The target is a conjugal transfer protein from Bacillota, or possibly one domain of it: MAMNDLKTIAKGAKLSIKDGHIVCPVCRMKTRQIIRPETEAKNLQVFCAQCKSQMLVNIKTGQCSFVSPC

The starting design is a 91-residue minibinder: MSVEEKIKEIEKEIKKYKKEARELEKKVKKIESEEARRKLSSIKIIVNWLESFPENIKNNVKPSDQEDQIKILEEHLKDLEKEIKELKKLL

This is the structural model for those sequences.
């Protein structure tokens, strides 16, 4: 199954980070969302400009976990 | 300018773009252009996301991290402005 539907992503899954940016789990392109080691956010909205996917994430300890589609 | 002041200015700008997108939709419906329709669809998606992002930042991002999110928001606003200008060229 292609990763073109956010509903197939498990809650809590770790999202990839490339060059400090969250990588969109649908299209695999970097989003504009930068994460620093000290960044903390709960239920932050993230938009992928490439494929227009919208999701909520948690950010802590330099890591990003998937919450849900928006 | 403070984060709060920047958010207020951005919220005004988003409302302006939402009104503009509604006006452009009326024009797009009157022409036969798949490119214009795709561009309008993209614009509407971005506007919808932008409408909720400022409140999301205020409520869910640690204050010391909010400036980074405001910069990201501003970058998306520039993308939106560019998309709107490109759509207008198709009309």
């Amino acid at each position: 199954m292609a990763m073109n539907d956010l509903k197939t992503i498990a809650k809590g899954a770790k999202l990839s980070i490339k060059d400090g940016h969250i990588v969109c789990p649908v299209c695999r392109m970097k989003t504009r969302q930068i994460i620093r080691p000290e960044t903390e956010a709960k239920n932050l909205q993230v938009f992928c400009a490439q494929c227009k996917s919208q999701m909520l994430v948690n950010i802590k300890t330099g890591q990003c976990s998937f919450v849900s589609p928006c | 300018m403070s984060v709060e002041e920047k958010i207020k200015e951005i919220e005004k700008e988003i409302k302006k773009y939402k009104k503009e997108a509604r006006e452009l939709e009326k024009k797009v419906k009157k022409i036969e252009s798949e490119e214009a329709r795709r561009k309008l669809s993209s614009i509407k998606i971005i506007v919808n996301w932008l409408e909720s992002f400022p409140e999301n930042i205020k409520n869910n991002v640690k204050p010391s991290d909010q400036e980074d999110q405001i910069k990201i928001l501003e970058e998306h606003l520039k993308d939106l402005e560019k998309e709107i200008k490109e759509l207008k060229k198709l009309l």

The site combines target strand residues A41–F47, K52 and Q54 with loop residues R32–I34, R36 and E38–E40. The binder's second helix lies against the strands, while its third faces the loops. All structures and binding effects here are model predictions, and experiments might disagree. Each variant is made from, and compared with, the best design so far, the incumbent.

## Variant 1

Is the S42D, W49F, N56S variant a poorer binder than the starting design?

Result: No, it is predicted to bind better and becomes the incumbent. Binder D42 now packs against target K52, a suitably opposite charge. The smaller F49 keeps target F47 and Q54 but leaves V46, and S56 gives up hydrogen bonds to the target backbone. No replacement can be credited alone.

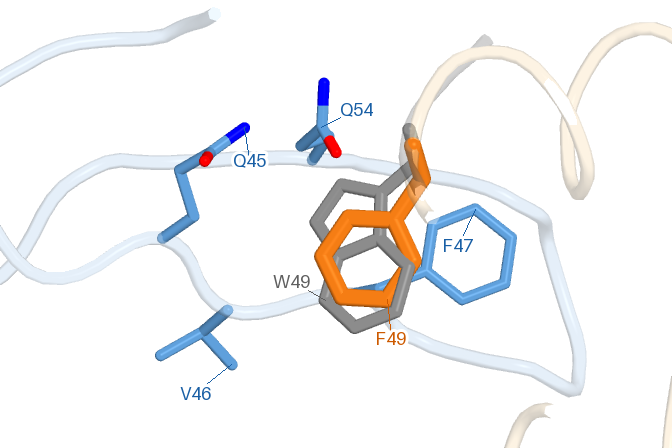
W49F near target Q45, V46, F47 and Q54, with the old side chain gray, the new one orange and target residues blue. Each close-up shows one of several predicted models, with close polar atoms joined by dashes; only those that persist from model to model count as bonds in the text.

## Variant 2

What happens to binding with F49L, K62E and I72F?

Result: It likely drops sharply, and the model finds no reliable placement. In the incumbent, binder F49 rests on target F47 and Q54, K62 bonds to the backbone at target E38 and E40, and I72 covers target R32 and Q33. Disturbing any of these could be responsible.

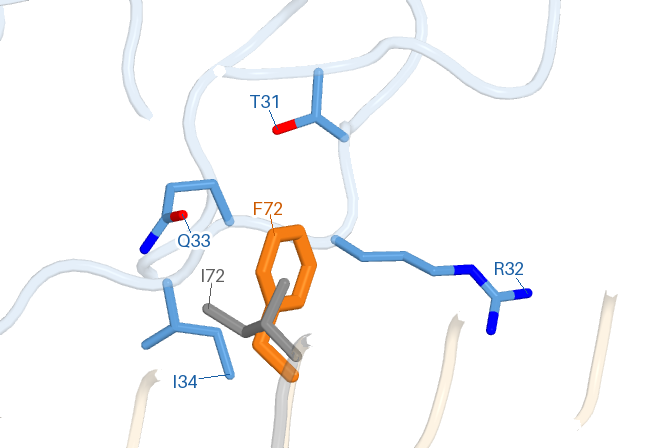
I72F with target T31, R32, Q33 and I34.

## Variant 3

Is binding better after S52N, S56H and N60Q, or not?

Result: Not better; it is predicted to be worse. Binder H56 adds hydrogen bonds to the target backbone, but N52 loses serine's bond to target Q45, and Q60 loses the backbone pairing with target K42. The longer side chains may fit poorly along this strand.

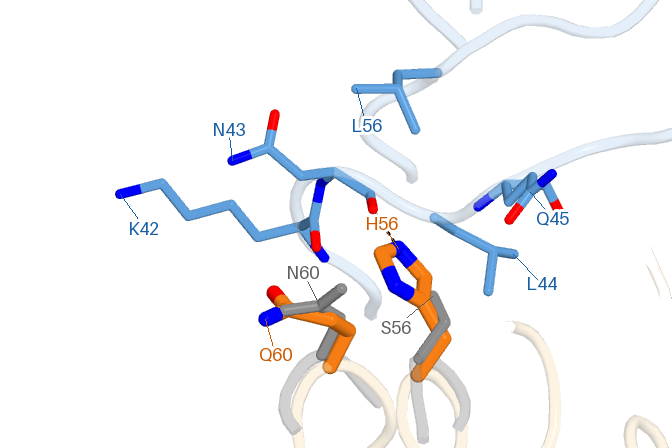
S56H and N60Q with target K42, N43, L44, Q45 and L56.

## Variant 4

Would swapping the incumbent for the S52M, E75R variant improve our hit?

Result: No, it is a predicted setback. Methionine at binder position 52 cannot keep serine's hydrogen bond to target Q45. Binder R75 replaces a salt bridge to target R32 with a like charge. Either could hurt.

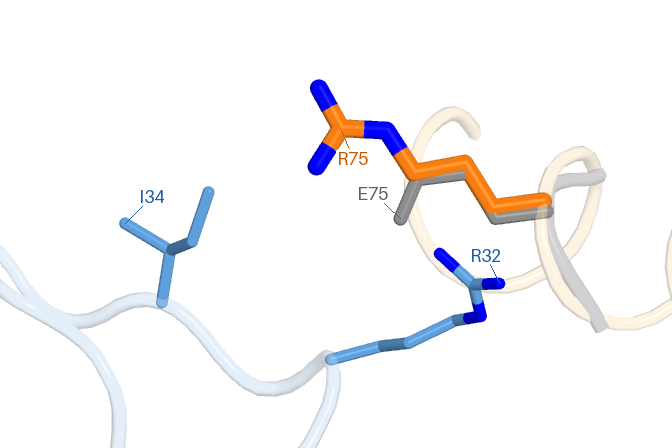
E75R with target R32 and I34.

## Variant 5

Is the S56A, Q69Y variant a poorer binder than the incumbent?

Result: Yes, much poorer in the prediction. Binder Y69 keeps the hydrogen bond to target Q33 and adds contacts with I34 and L44, while A56 only grazes Q45. Binder N60 and D65 lose bonds to the target backbone at N43 and E40, so the bulky ring may be displacing its neighbours.

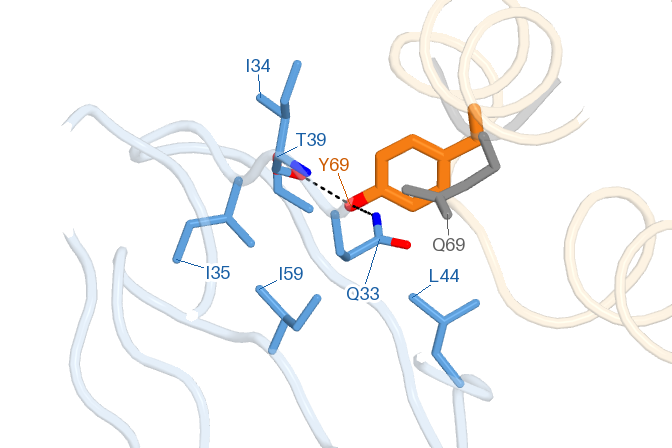
Q69Y with target Q33, I34, I35, T39, L44 and I59.

## Variant 6

What happens to binding with F49Y?

Result: It likely falls a long way. Binder Y49 still packs on target F47 and Q54 and also reaches Q45, so the contacts do not explain the loss. Perhaps the added hydroxyl is buried without a partner.

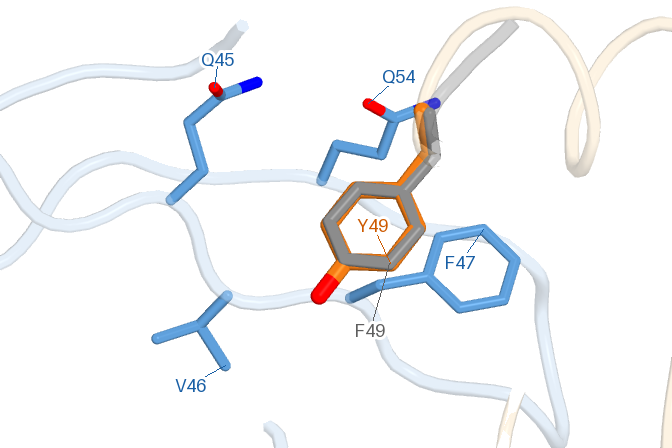
F49Y with target Q45, V46, F47 and Q54.

## Variant 7

Is binding better after I46L and D68Y, or not?

Result: Better, the model predicts, and both replacements carry forward. Binder L46 stays on target F47. Y68 trades a salt bridge with target R36 for packing on I34 and R36, surfaces that suit an aromatic ring. Binder F49 and F53 also gain packing on target Q45 and L44, respectively. The credit cannot be divided.

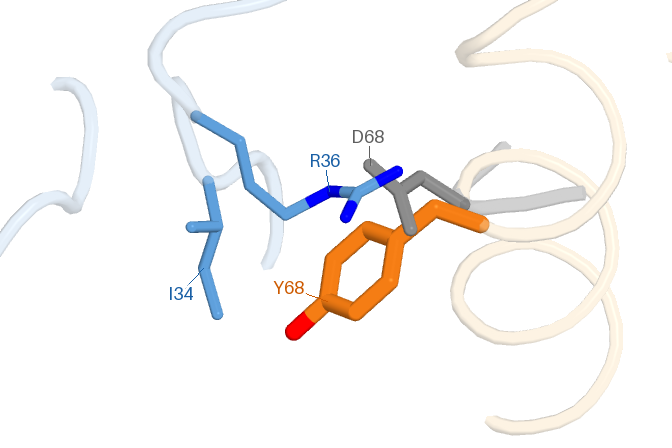
D68Y with target I34 and R36.

## Variant 8

Would adopting I45T, E75F and D79S improve our hit?

Result: No, it is a large predicted setback. Binder T45 exchanges packing on target F47 and K52 for a backbone hydrogen bond to Q54. F75 and S79 give up their salt bridges to target R32, and binder H76 loses touch with it too. Stripping that arginine of partners is a plausible cause.

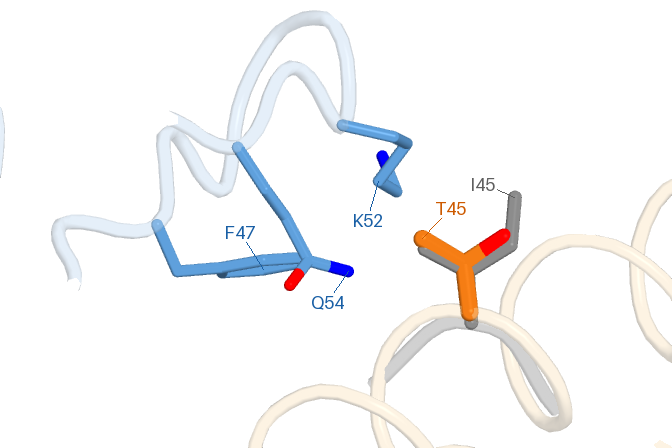
I45T with target F47, K52 and Q54.

## Variant 9

Is the H76D variant a poorer binder than the incumbent?

Result: Yes, it is expected to be far poorer. Binder H76 packs on both target R32 and F47, whereas D76 offers only a salt bridge to R32. A ring spanning loop and strand seems more valuable here than another acid.

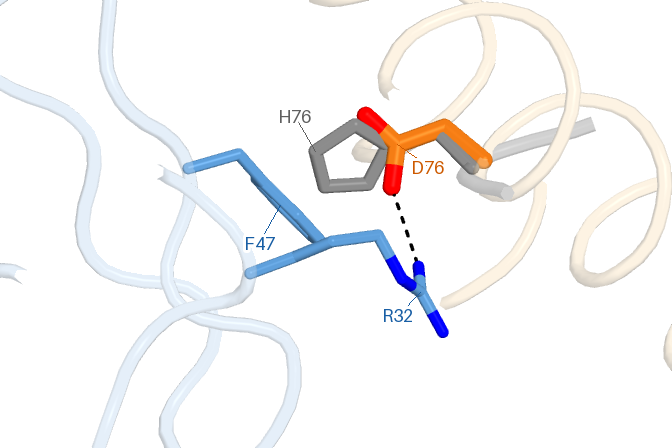
H76D with target R32 and F47.

## Variant 10

What happens to binding with E75P?

Result: It likely declines steeply. Binder P75 still touches target R32 but cannot form the salt bridge. Proline also lacks the backbone hydrogen that a helix needs, so it may distort the third helix.

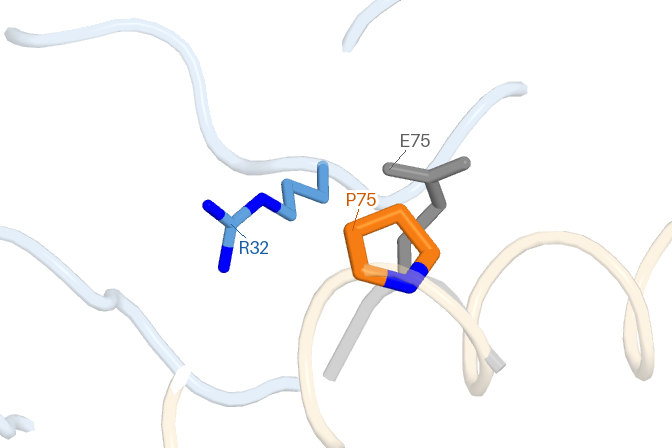
E75P with target R32.

## Variant 11

Is binding better after I45A, or not?

Result: Better, by prediction, and this becomes the incumbent. Binder A45 only brushes target F47 and K52, where isoleucine packed, but binder F49 gains contact with target V46. A small, helix-friendly residue may let that ring settle more closely.

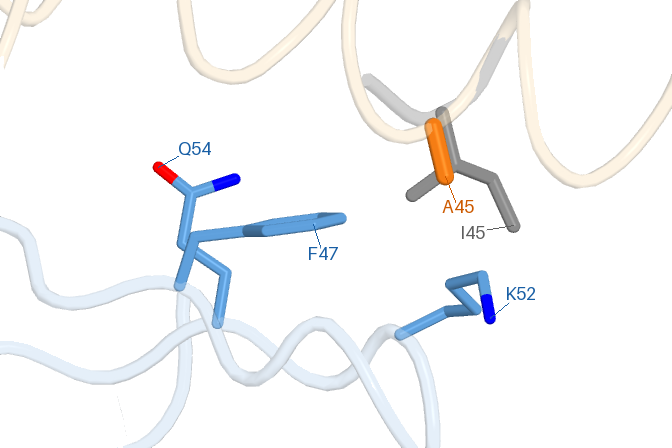
I45A with target F47, K52 and Q54.

## Variant 12

Would swapping the incumbent for the Y68F variant improve our hit?

Result: No, it is a lateral move in the model, so tyrosine stays. Binder F68 packs on target I34 and R36 just as Y68 does, suggesting that the hydroxyl adds little.

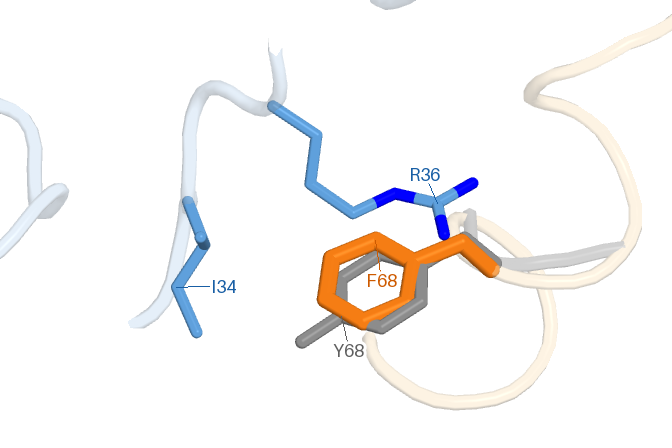
Y68F with target I34 and R36.

## Variant 13

Is the L46H variant a poorer binder than the incumbent?

Result: Yes, it is predicted to be poorer. Binder H46 still packs on target F47, so the contacts offer little explanation. Its rigid ring may fit there less well than leucine.

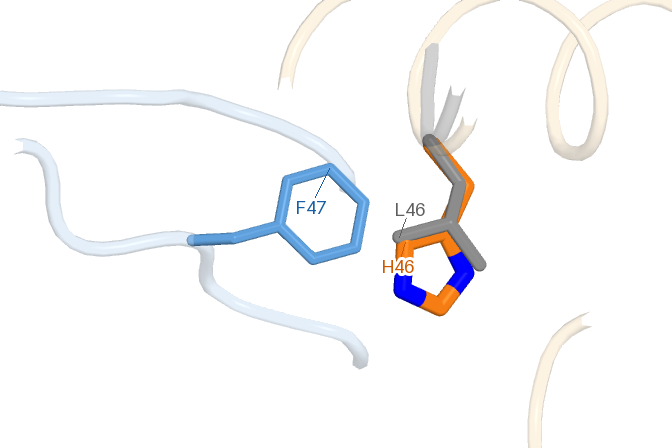
L46H with target F47.

## Variant 14

What happens to binding with L46Q and E75D?

Result: It likely stays put, and the incumbent remains. Binder Q46 keeps the packing on target F47, so this position apparently need not be strictly nonpolar. The shorter D75 preserves the salt bridge with target R32.

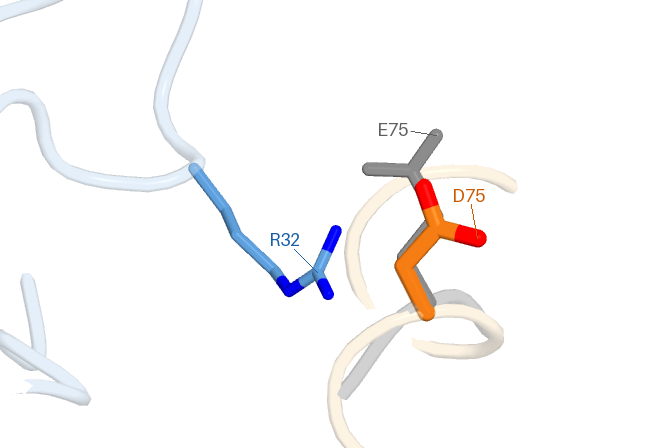
E75D with target R32.

## Variant 15

Is binding better after N60Q, Y68D and Q69N, or not?

Result: Not better; it is predicted to be about the same, and none is kept. Binder Q60 packs on target A41 and L44 and bonds to the K42 backbone. D68 trades ring packing for a salt bridge with target R36, and N69 retains the hydrogen bond to target Q33. Gains and losses may cancel.

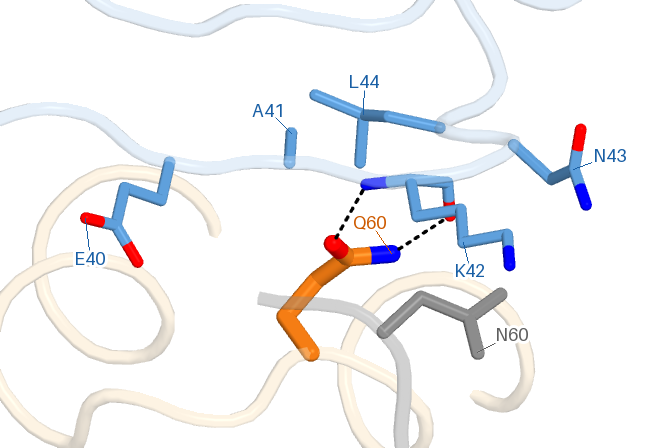
N60Q with target E40, A41, K42, N43 and L44.

## Variant 16

Would adopting F49T improve our hit?

Result: No, it is a severe predicted setback, with no trustworthy arrangement of the complex. Binder F49 covers target Q45, V46, F47 and Q54, and threonine is probably too small and polar to fill that space.

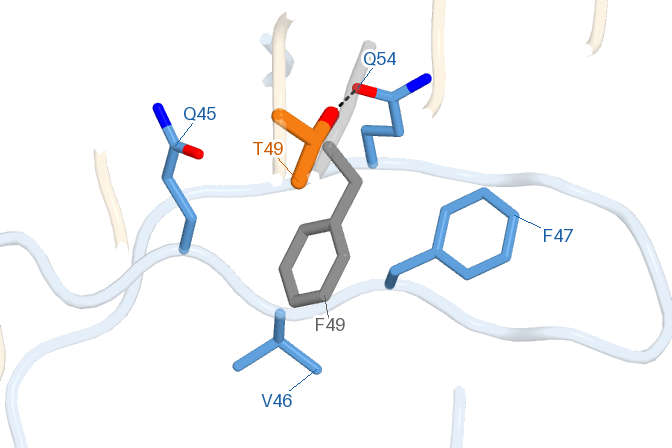
F49T with target Q45, V46, F47 and Q54.

## Variant 17

Is the L46A, D65V, D79N variant a poorer binder than the incumbent?

Result: Yes, far poorer as modelled. Binder A46 still touches target F47, but V65 loses the salt bridge to target R36 and the hydrogen bond to T39. N79 keeps a neutral hydrogen bond to target R32 in place of a salt bridge. The lost charges are likely suspects, though neither is tested alone.

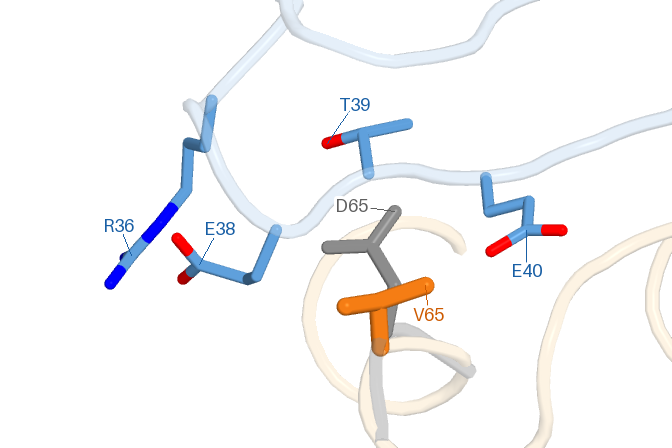
D65V with target R36, E38, T39 and E40.

## Variant 18

What happens to binding with F49I, N60D and V61H?

Result: It likely drops heavily, and the binder cannot be placed with confidence. The replacements remove binder F49's ring and alter N60, which pairs with the target K42 backbone, and V61, which rests on target L44. The outcome echoes other losses of the ring without isolating it.

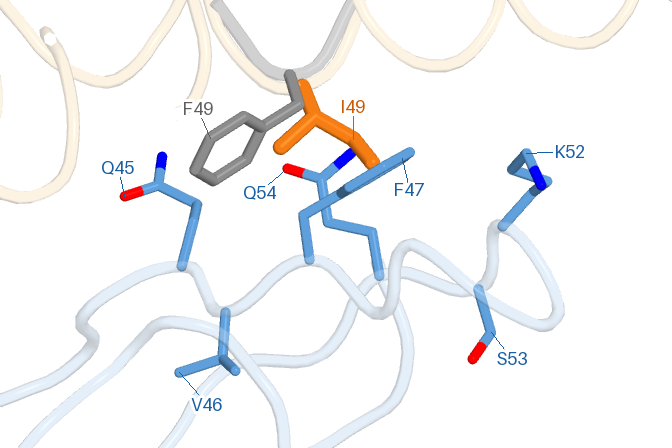
F49I, with the variant laid onto the earlier design's pose, beside target Q45, V46, F47, K52, S53 and Q54.

## Variant 19

Is binding better after F53M and I72K, or not?

Result: No, it is predicted to be much worse, with no dependable binding position. Binder F53 normally packs on target L44, and I72 on target R32 and Q33. Lysine would bring positive charge beside that arginine, but the lost ring could matter too.

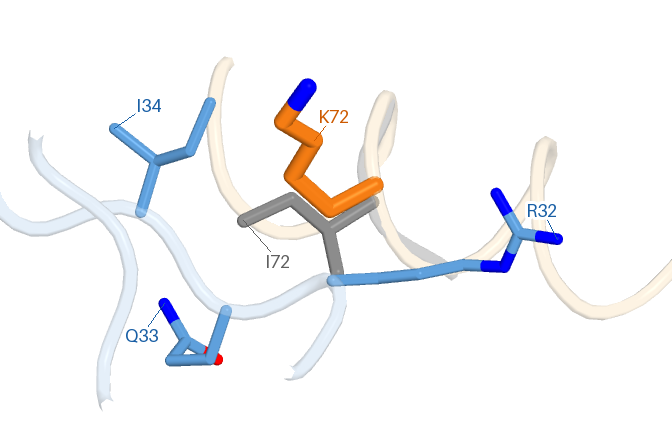
I72K with target R32, Q33 and I34.

## The final design

The best design is variant 11, carrying S42D, I45A, I46L, W49F, N56S and D68Y. It is predicted to bind far better than the start, with a confidently modelled interface.

Its sequence is: MSVEEKIKEIEKEIKKYKKEARELEKKVKKIESEEARRKLSDIKALVNFLESFPESIKNNVKPSDQEYQIKILEEHLKDLEKEIKELKKLL

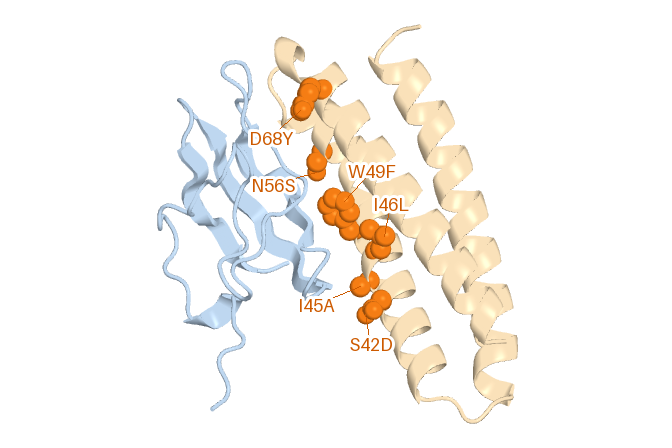
The final complex, with the target pale blue, the binder pale orange and side chains that differ from the start as orange spheres.

## What this target wants

On the strands, the predictions favor phenylalanine at binder position 49, covering target Q45, V46, F47 and Q54. Nearby they favor alanine at 45 and leucine at 46, although glutamine appears tolerable at 46. Binder S52 and S56 hydrogen-bond to target Q45, F53 and V61 cover target L44, and D42 pairs with target K52, though none of these is tested alone.

On the loops, the predictions favor surrounding target R32 with acids at binder 75 and 79 and packing from I72 and H76, the histidine also reaching target F47. Target R36 is met by binder D65 and a ring at 68, where tyrosine and phenylalanine do equally well. Binder N60 and K62 pair with the target backbone, and Q69 bonds to target Q33.

The clearest things to avoid are tyrosine or threonine at binder 49, histidine at 46, proline at 75 and aspartate at 76. Combined replacements also caution against positive charge near target R32, removing the acids facing either arginine, and larger residues at binder 52. Extra contacts alone do not ensure better predicted binding.